Recognition of a bacterial DUF3885 domain by a nanobody

The target was a DUF3885 domain-containing protein from Streptomycetaceae, and the chain shown may be one domain of a longer protein.

Target sequence: MRYRFPERWVRFHALPEGKRYATSDADHAEILDRHHALLGDLLGVAPVGDGGLVAITCSWSATGAPTPRDSTVAATTPGAAHWRSDDLATEPGFHSWWHFYVSATDLRDSALDRLLLCVADDMTDGVILTEPACSWAVHPYDGGVDVFAESIGMRDELASAYAAWLPSTLQGP

The binder was a nanobody, a single antibody domain of 112 residues that reaches its target mainly through three loops, CDR1, CDR2 and CDR3.

Starting binder sequence: EVQLVESGGGLVQAGGSLRLSCVASGITIEGHFLAWYRQPPGNERDWVATIVVGLKFYADSVKGRFTVSRDNAKNTLYLQMNSLEPEDTATYYCWDANKKIWGQGTLVTVSS

Predicted structure:
Amino acid sequence: MRYRFPERWVRFHALPEGKRYATSDADHAEILDRHHALLGDLLGVAPVGDGGLVAITCSWSATGAPTPRDSTVAATTPGAAHWRSDDLATEPGFHSWWHFYVSATDLRDSALDRLLLCVADDMTDGVILTEPACSWAVHPYDGGVDVFAESIGMRDELASAYAAWLPSTLQGP
Amino acid sequence: EVQLVESGGGLVQAGGSLRLSCVASGITIEGHFLAWYRQPPGNERDWVATIVVGLKFYADSVKGRFTVSRDNAKNTLYLQMNSLEPEDTATYYCWDANKKIWGQGTLVTVSS
Repeated sequence: MRYRFPERWVRFHALPEGKRYATSDADHAEILDRHHALLGDLLGVAPVGDGGLVAITCSWSATGAPTPRDSTVAATTPGAAHWRSDDLATEPGFHSWWHFYVSATDLRDSALDRLLLCVADDMTDGVILTEPACSWAVHPYDGGVDVFAESIGMRDELASAYAAWLPSTLQGP
Repeated sequence: EVQLVESGGGLVQAGGSLRLSCVASGITIEGHFLAWYRQPPGNERDWVATIVVGLKFYADSVKGRFTVSRDNAKNTLYLQMNSLEPEDTATYYCWDANKKIWGQGTLVTVSS
């Protein structure tokens, strides 16, 4: 997504001053507050019924047969169904199968908060949040969150509204 | 050739029902993000419903009246529309988000 639509992409820190991992309950609350603010703004512009979210989570293996997700992650996304599996190996002769699962969630669901904290605490990777029309995507990771907005205008609005969360200019090039 | 072809549109009185079909050819739609959109006369295209695997999502304006479904053996997406209202008048399109292809559309006209 970032390489195909660089103008629609923006990255935010999940904690003040670029802190990567939570060390307190207040840090966890800040991580959740930032994600909720971003997701709430994104849902407000999406044509979504019920306010529903789509969560994509994954497992990994060396073969193309789907494997169960980590039990802690699976508990945050009850009813998830296998969606697809891709060999995402980056080196010749190497296999790295990713098995993607799709589930419904909601901004008000405490299970979503638990999933977000799993990501922030580096317990899982490859999580994508979107909405049923697939107009935008959010990729949380340990230390931050990538947003792939519906438009350049929406990307710029988010960057302006949450400018205090943007990475310093020292992160690029 | 890859195509999505809608059918089942027509003229119906308010309170009536229609079932739309979207038959895919040249691709297999099992497991895809599939959606229905509609474009009312003189307006932009609006999202109606999405199905992915067993999950179904609906716009607030159609929830409880419309049902999206899929028959993988027939490679077909359906939209069952009940309790139709004049504001449901639109051209209905199916969309495959995985392949980024639209169908040609089928017109639904709901008379009062």

Residues in both chains are numbered sequentially along the sequences shown. The structures and the changes in binding described here are a computational model's predictions, not laboratory observations.

In the starting model, the nanobody sat on a largely hydrophobic patch of the target. Strand residues Val54, Trp83, Val102 and Ala104 formed its floor, and the loops around Val48 and Pro132 formed its rim. In the binder's CDR1, Phe33 lay against target Val54, Trp83 and Cys134, while the backbone of Gly31 hydrogen-bonded to Trp83. In CDR2, Val52, Val53, Leu55 and Phe57 covered the strands, and Thr50 reached Pro132. Framework residue Trp47 rested on the rim, and Lys63 formed a salt bridge with target Asp50.

Trial 1 introduced p.Thr50Phe in CDR2. The Thr50 side chain had touched target Pro132 and hydrogen-bonded to its backbone. Predicted affinity decreased sharply, and the parent sequence was kept. The model could not place the variant reliably, so no new contacts can be described. A likely reason is that phenylalanine, with no polar group in its side chain, could not replace the hydrogen bond.

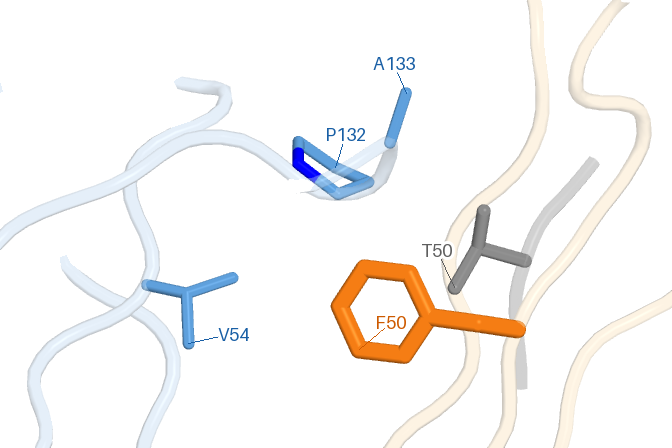
In this close-up of p.Thr50Phe, the old side chain is gray, the new one orange, and target residues Val54, Pro132 and Ala133 are blue. Only one of the repeated predictions is pictured each time, with dashes for its possible hydrogen bonds; the text counts only contacts that most of the models share.

Trial 2 tested p.Thr50Asp at the same position, where threonine held Pro132 by contact and hydrogen bond. The mutation was inferior by the score, though by less than a collapse, and it was not carried forward. The binder settled in a different pose, with Asp50 in a salt bridge with target Arg114. The negative charge probably favored a basic partner over the Pro132 rim, and the new salt bridge did not make up for the contacts left behind.

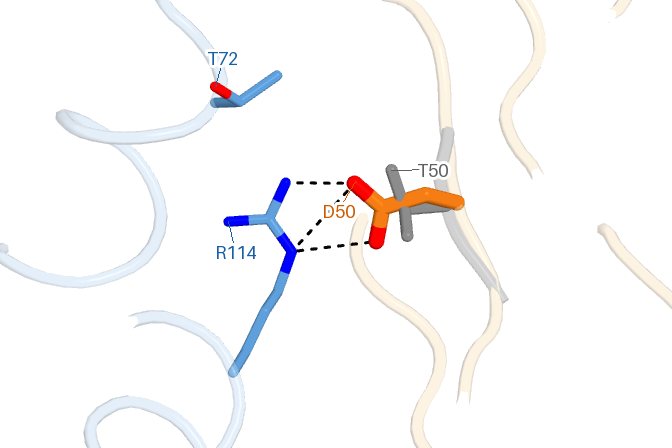
This close-up shows p.Thr50Asp near target residues Thr72 and Arg114, with the old binder laid onto the new pose.

Trial 3 combined two CDR2 mutations, p.Val52Ser and p.Phe57Pro. Val52 had touched target Val102, and Phe57 had covered Val54, Ala104 and Pro132. The pair was computed to be strongly unfavorable, and the parent sequence stood. No reliable placement emerged. Both changes removed hydrophobic surface facing a hydrophobic patch, which may explain the loss, but the trial cannot say which mattered more.

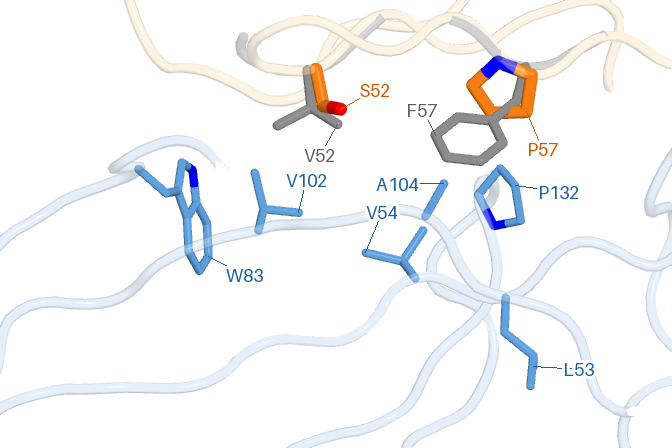
This close-up shows p.Val52Ser and p.Phe57Pro, laid onto the earlier pose, with target residues Leu53, Val54, Trp83, Val102, Ala104 and Pro132.

Trial 4 paired p.Phe33Leu in CDR1 with p.Phe57Tyr in CDR2. Phe33 had met target Val54, Trp83 and Cys134, and Phe57 had met Val54, Ala104 and Pro132. Computed binding went down by a large margin, so neither mutation was kept. Again the model gave no dependable pose. The leucine gave up an aromatic ring and the tyrosine brought a polar hydroxyl to a greasy surface; either could have contributed, and the pair does not separate them.

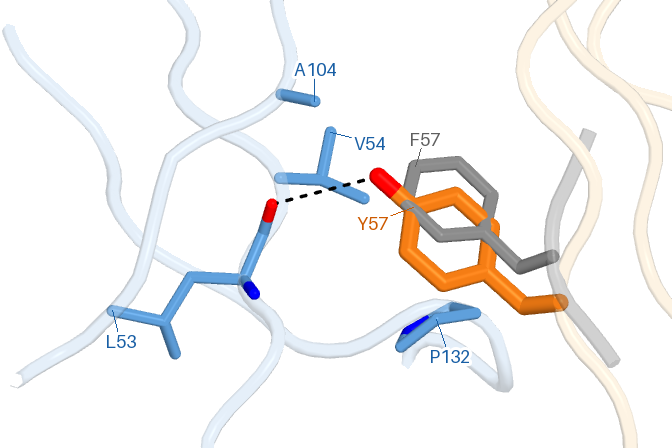
This close-up shows p.Phe57Tyr with target residues Leu53, Val54, Ala104 and Pro132.

Trial 5 joined p.Gly31Leu in CDR1 to p.Val53Gly in CDR2. Gly31 had offered only a backbone hydrogen bond to target Trp83, and Val53 had touched Ala81 and Trp83. The pair was superior by the score and became the parent sequence. Leu31 now lay against target Arg84 and hydrogen-bonded to it through its backbone, while Gly53 made only light contact with Trp83 and Val102. Nearby, Phe33 gained Pro132 but lost Trp83. The added side chain at position 31 may have outweighed the one removed at 53, though the two effects were not isolated.

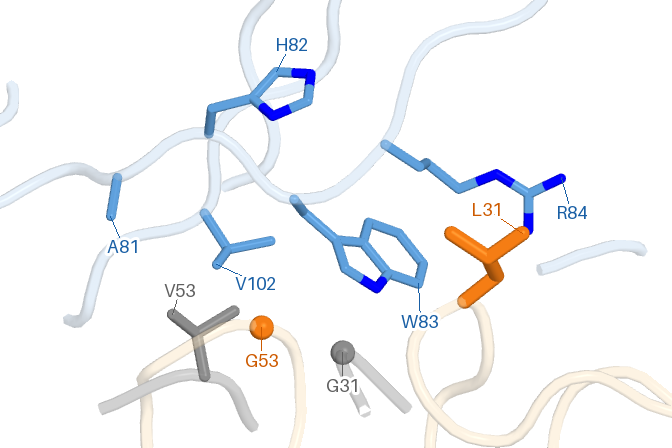
This close-up shows p.Gly31Leu and p.Val53Gly with target residues Ala81, His82, Trp83, Arg84 and Val102.

Trial 6 revisited both positions with p.Leu31Met and p.Gly53Phe. Leu31 had its contact and backbone hydrogen bond with target Arg84, and Gly53 lightly touched Trp83 and Val102. The predicted effect was strongly negative, and the parent sequence was retained. The complex could not be placed with confidence. Exchanging leucine for methionine is a mild change, so the bulky phenylalanine replacing glycine is the likelier culprit, but this remains unproven.

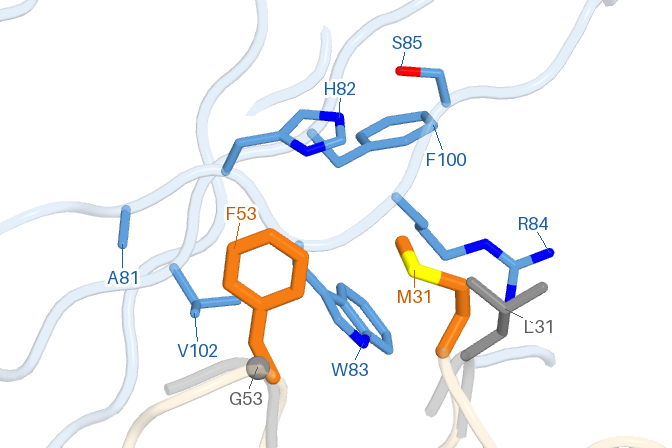
This close-up shows p.Leu31Met and p.Gly53Phe, laid onto the earlier pose, with target residues Ala81, His82, Trp83, Arg84, Ser85, Phe100 and Val102.

Trial 7 made a single CDR3 mutation, p.Asn98Leu. Asn98 had made only slight contact with target Arg84. Predicted affinity increased, and the mutation entered the parent sequence. Leu98 settled against target Trp83, where a hydrophobic side chain probably suits the large aromatic surface better than a polar amide.

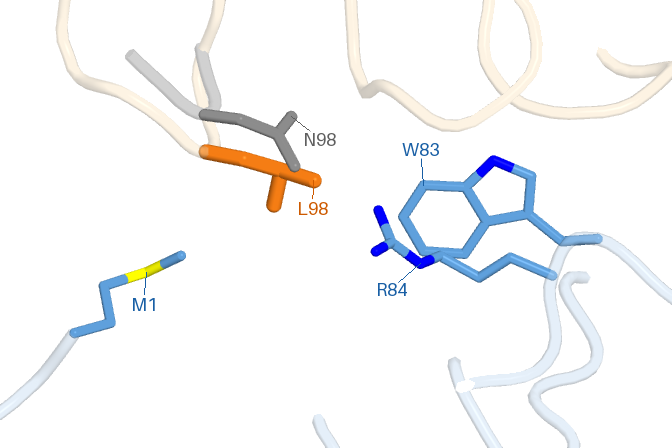
This close-up shows p.Asn98Leu with target residues Met1, Trp83 and Arg84.

Trial 8 placed p.Phe33Leu alone in CDR1. In the current parent, Phe33 touched target Val54, Trp83, Thr130, Pro132 and Cys134. The mutation was computed to be unfavorable and was dropped. Leu33 kept Trp83 and Cys134 but lost the other three, while binder Val52 gained contact with Val102. The smaller, nonaromatic side chain probably filled this part of the site less completely.

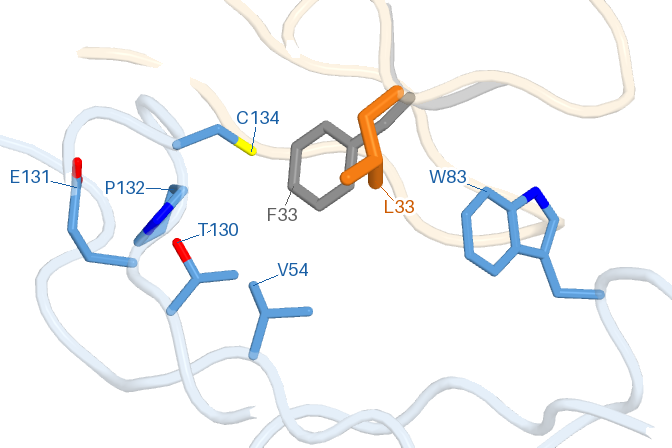
This close-up shows p.Phe33Leu with target residues Val54, Trp83, Thr130, Glu131, Pro132 and Cys134.

Trial 9 tested p.Lys100Phe in CDR3, where the lysine had rested on target Phe5. Predicted affinity was about level with the parent sequence, which was left unchanged. Phe100 reached target Met1, Arg4, Phe5 and Phe148, and elsewhere binder Val52 met Val102 and Trp95 met Cys134. These added contacts do not explain the lack of a gain.

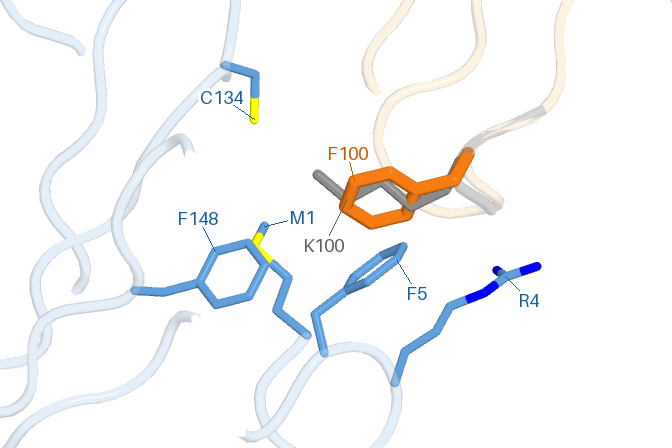
This close-up shows p.Lys100Phe with target residues Met1, Arg4, Phe5, Cys134 and Phe148.

Trial 10 returned to CDR1 with p.Phe33Trp. Phe33 still touched target Val54, Trp83, Thr130, Pro132 and Cys134. The predicted effect was positive, and tryptophan joined the parent sequence. Trp33 kept all five contacts, added Ile56, and hydrogen-bonded through its side chain to the backbone of Pro132. Its larger aromatic surface, together with a polar group that phenylalanine lacks, plausibly accounts for the improvement.

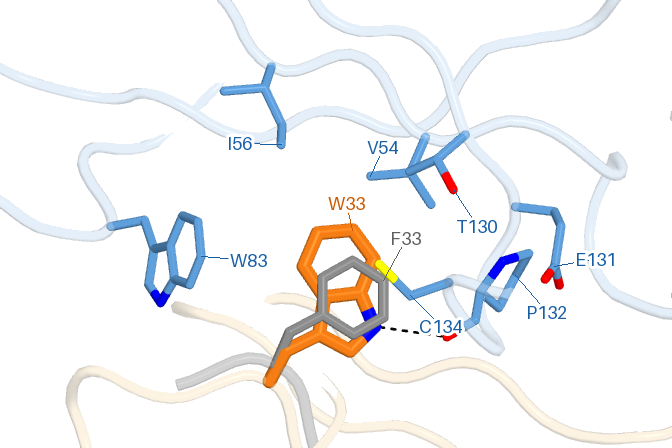
This close-up shows p.Phe33Trp with target residues Val54, Ile56, Trp83, Thr130, Glu131, Pro132 and Cys134.

Trial 11 trimmed a CDR1 side chain with p.Ile29Val. Ile29 had no lasting contact with the target. Computed binding was essentially unchanged, and the mutation was not adopted. Val29 also stayed clear of the target, which fits a small change between two hydrophobic residues away from the interface.

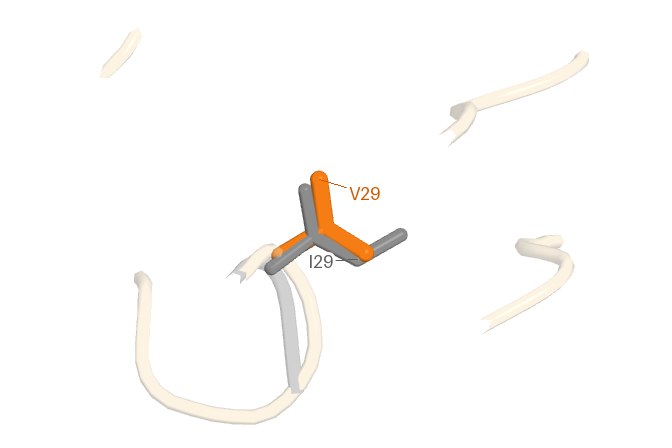
This close-up shows p.Ile29Val, with no target residue near enough to be drawn.

Trial 12 combined p.His32Glu in CDR1 with p.Lys56Glu in CDR2. His32 had grazed target Trp83 and Arg84, and Lys56 had grazed Asp50. The pair scored about the same as the parent sequence, which stayed in place. Glu32 kept the same faint contacts and Glu56 had none that lasted. With so little contact at either position, even these changes of charge probably had little to act on.

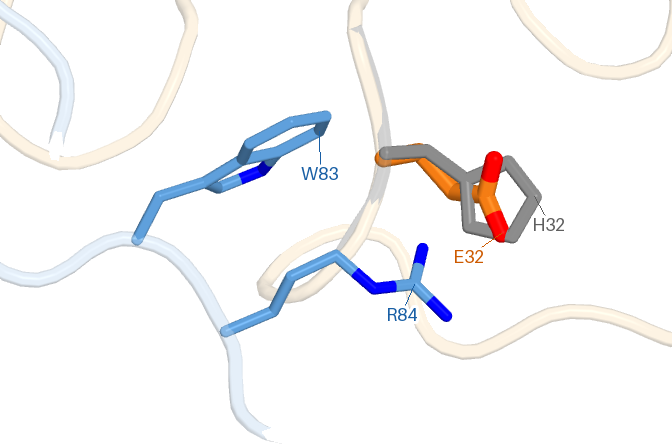
This close-up shows p.His32Glu with target residues Trp83 and Arg84.

Trial 13 tried p.Lys100Asp in CDR3. In the current parent, Lys100 no longer had a steady target contact. The predicted effect was close to neutral, and the mutation was left out. Asp100 came only lightly near target Arg4. Elsewhere, the backbone of binder Tyr58 hydrogen-bonded to that of target Asp50, and Trp95 touched Cys134. The opposite charges of Asp100 and Arg4 were probably too loosely engaged to matter.

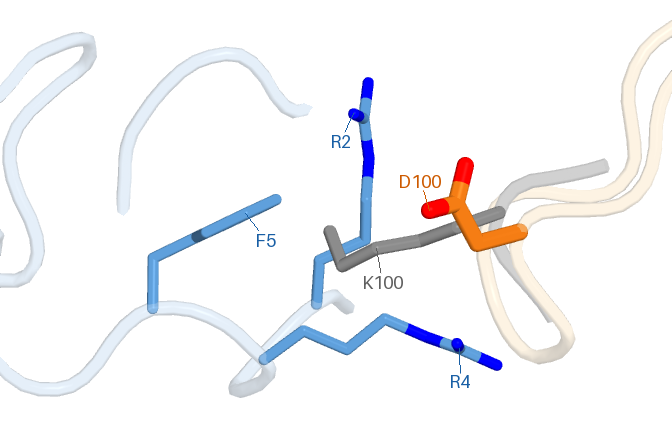
This close-up shows p.Lys100Asp with target residues Arg2, Arg4 and Phe5.

Trial 14 coupled p.Trp33Phe in CDR1 with p.Lys99Leu in CDR3. Trp33 had its six target contacts and the hydrogen bond to Pro132, whereas Lys99 had no steady contact. The pair was inferior by the score, and the parent sequence held. Phe33 kept only Thr130 and Cys134, and Leu99 found no partner. Binder Tyr37 gained a hydrogen bond to the backbone of Ala133, and Trp95 a contact with Cys134, without restoring the score. Loss of the tryptophan's contacts is the likelier cause, though this trial alone could not exclude Leu99.

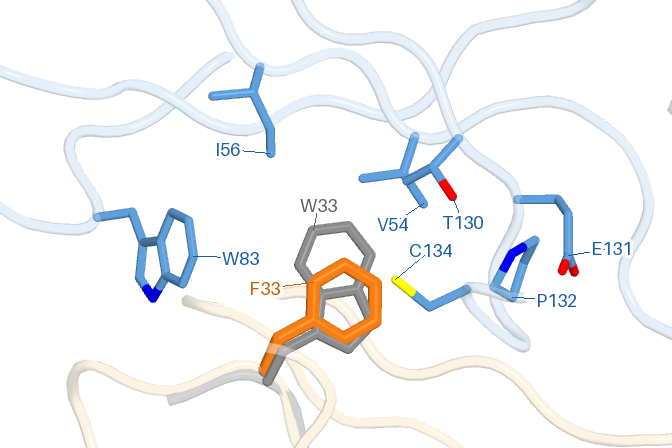
This close-up shows p.Trp33Phe with target residues Val54, Ile56, Trp83, Thr130, Glu131, Pro132 and Cys134.

Trial 15 tested p.Lys99Leu by itself, again replacing a lysine without a steady target contact. Predicted affinity barely differed from that of the parent sequence, which was not altered. Leu99 likewise made no lasting contact. Its near-neutral result suggests that the decrease in the previous trial came mainly from position 33.

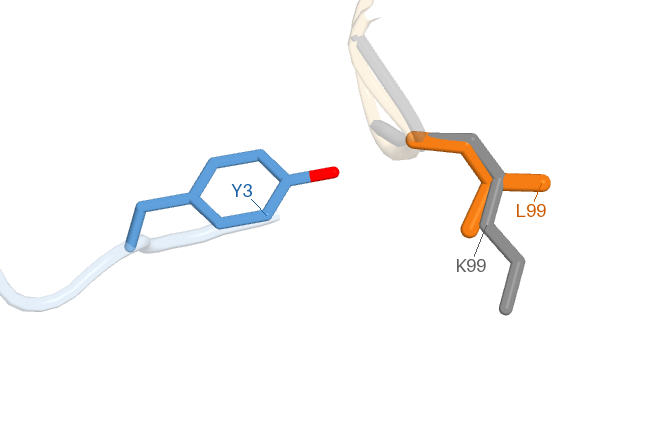
This close-up shows p.Lys99Leu with target residue Tyr3.

Trial 16 changed neighboring CDR2 residues with p.Val52Gln and p.Gly53Leu. Val52 now lay against target Trp83, and Gly53 lightly touched Trp83 and Val102. Computed binding went down steeply, and both mutations were rejected. No trustworthy pose was found. Glutamine put a polar group where a hydrophobic one had been, and leucine added bulk beside it; the trial does not divide the blame.

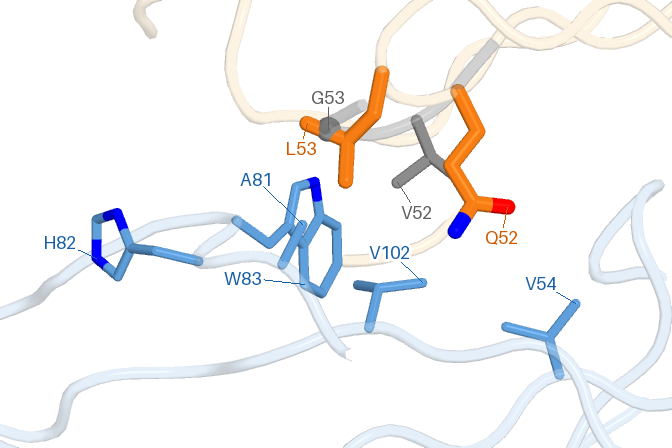
This close-up shows p.Val52Gln and p.Gly53Leu with target residues Val54, Ala81, His82, Trp83 and Val102.

Trial 17 introduced p.Thr28Asp in CDR1, at a threonine without a steady target contact. The score moved too little to count as a change, and the parent sequence was retained. Asp28 also remained apart from the target, so its new charge probably had no close partner.

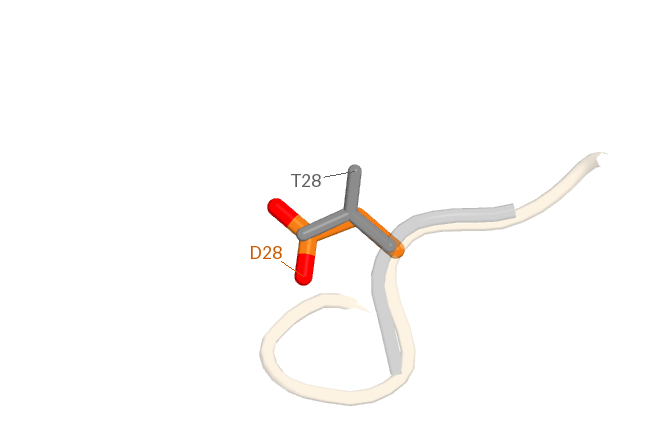
This close-up shows p.Thr28Asp, with no target residue near enough to be drawn.

The best design was therefore the parent sequence that followed trial 10, carrying p.Gly31Leu, p.Phe33Trp, p.Val53Gly and p.Asn98Leu. It was far superior to the starting design by the score, with a confidently modelled interface.

Final binder sequence: EVQLVESGGGLVQAGGSLRLSCVASGITIELHWLAWYRQPPGNERDWVATIVGGLKFYADSVKGRFTVSRDNAKNTLYLQMNSLEPEDTATYYCWDALKKIWGQGTLVTVSS

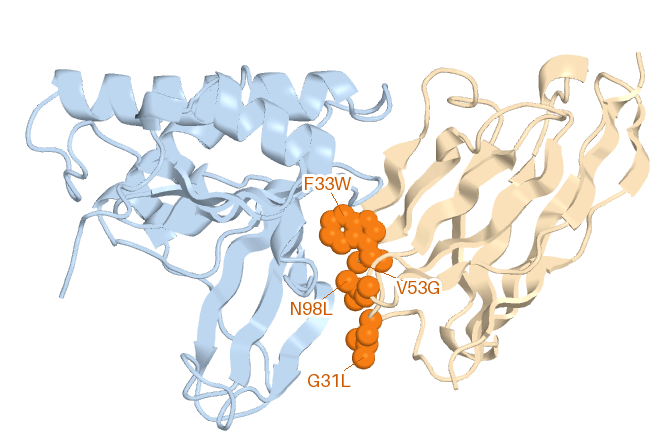
The whole final complex is shown with the target in pale blue, the binder in pale orange, and the side chains that differ from the start as orange spheres.

The predictions favor a binder that presents a mostly hydrophobic surface to this patch, with a few well-placed polar contacts. Position 33 gave the clearest lesson: a large aromatic side chain was preferred, tryptophan over phenylalanine and phenylalanine over leucine. At position 98, leucine against target Trp83 was favored over asparagine. Position 50 was best left as threonine, small and able to hydrogen-bond to the backbone of Pro132; phenylalanine and aspartate both scored lower.

Other lessons are less certain because mutations came together. Leucine at 31 and glycine at 53 were favored as a pair, and both trials that put a bulky side chain at 53 failed badly alongside another change. Hydrophobic Val52 and Phe57 are sensible to keep, since every trial replacing them fared much worse, but none tested them alone. Trp47, Leu55 and the salt bridge from Lys63 to target Asp50 also belong to the final interface, though they were never varied. Positions 28, 29, 99 and 100 tolerated the single changes tried, as did 32 and 56 when changed together, so they offer room for adjustment but little expected gain from these substitutions. What the predictions advise against is polar or shrunken side chains over the hydrophobic strands, bulk at position 53, and the loss of threonine at 50.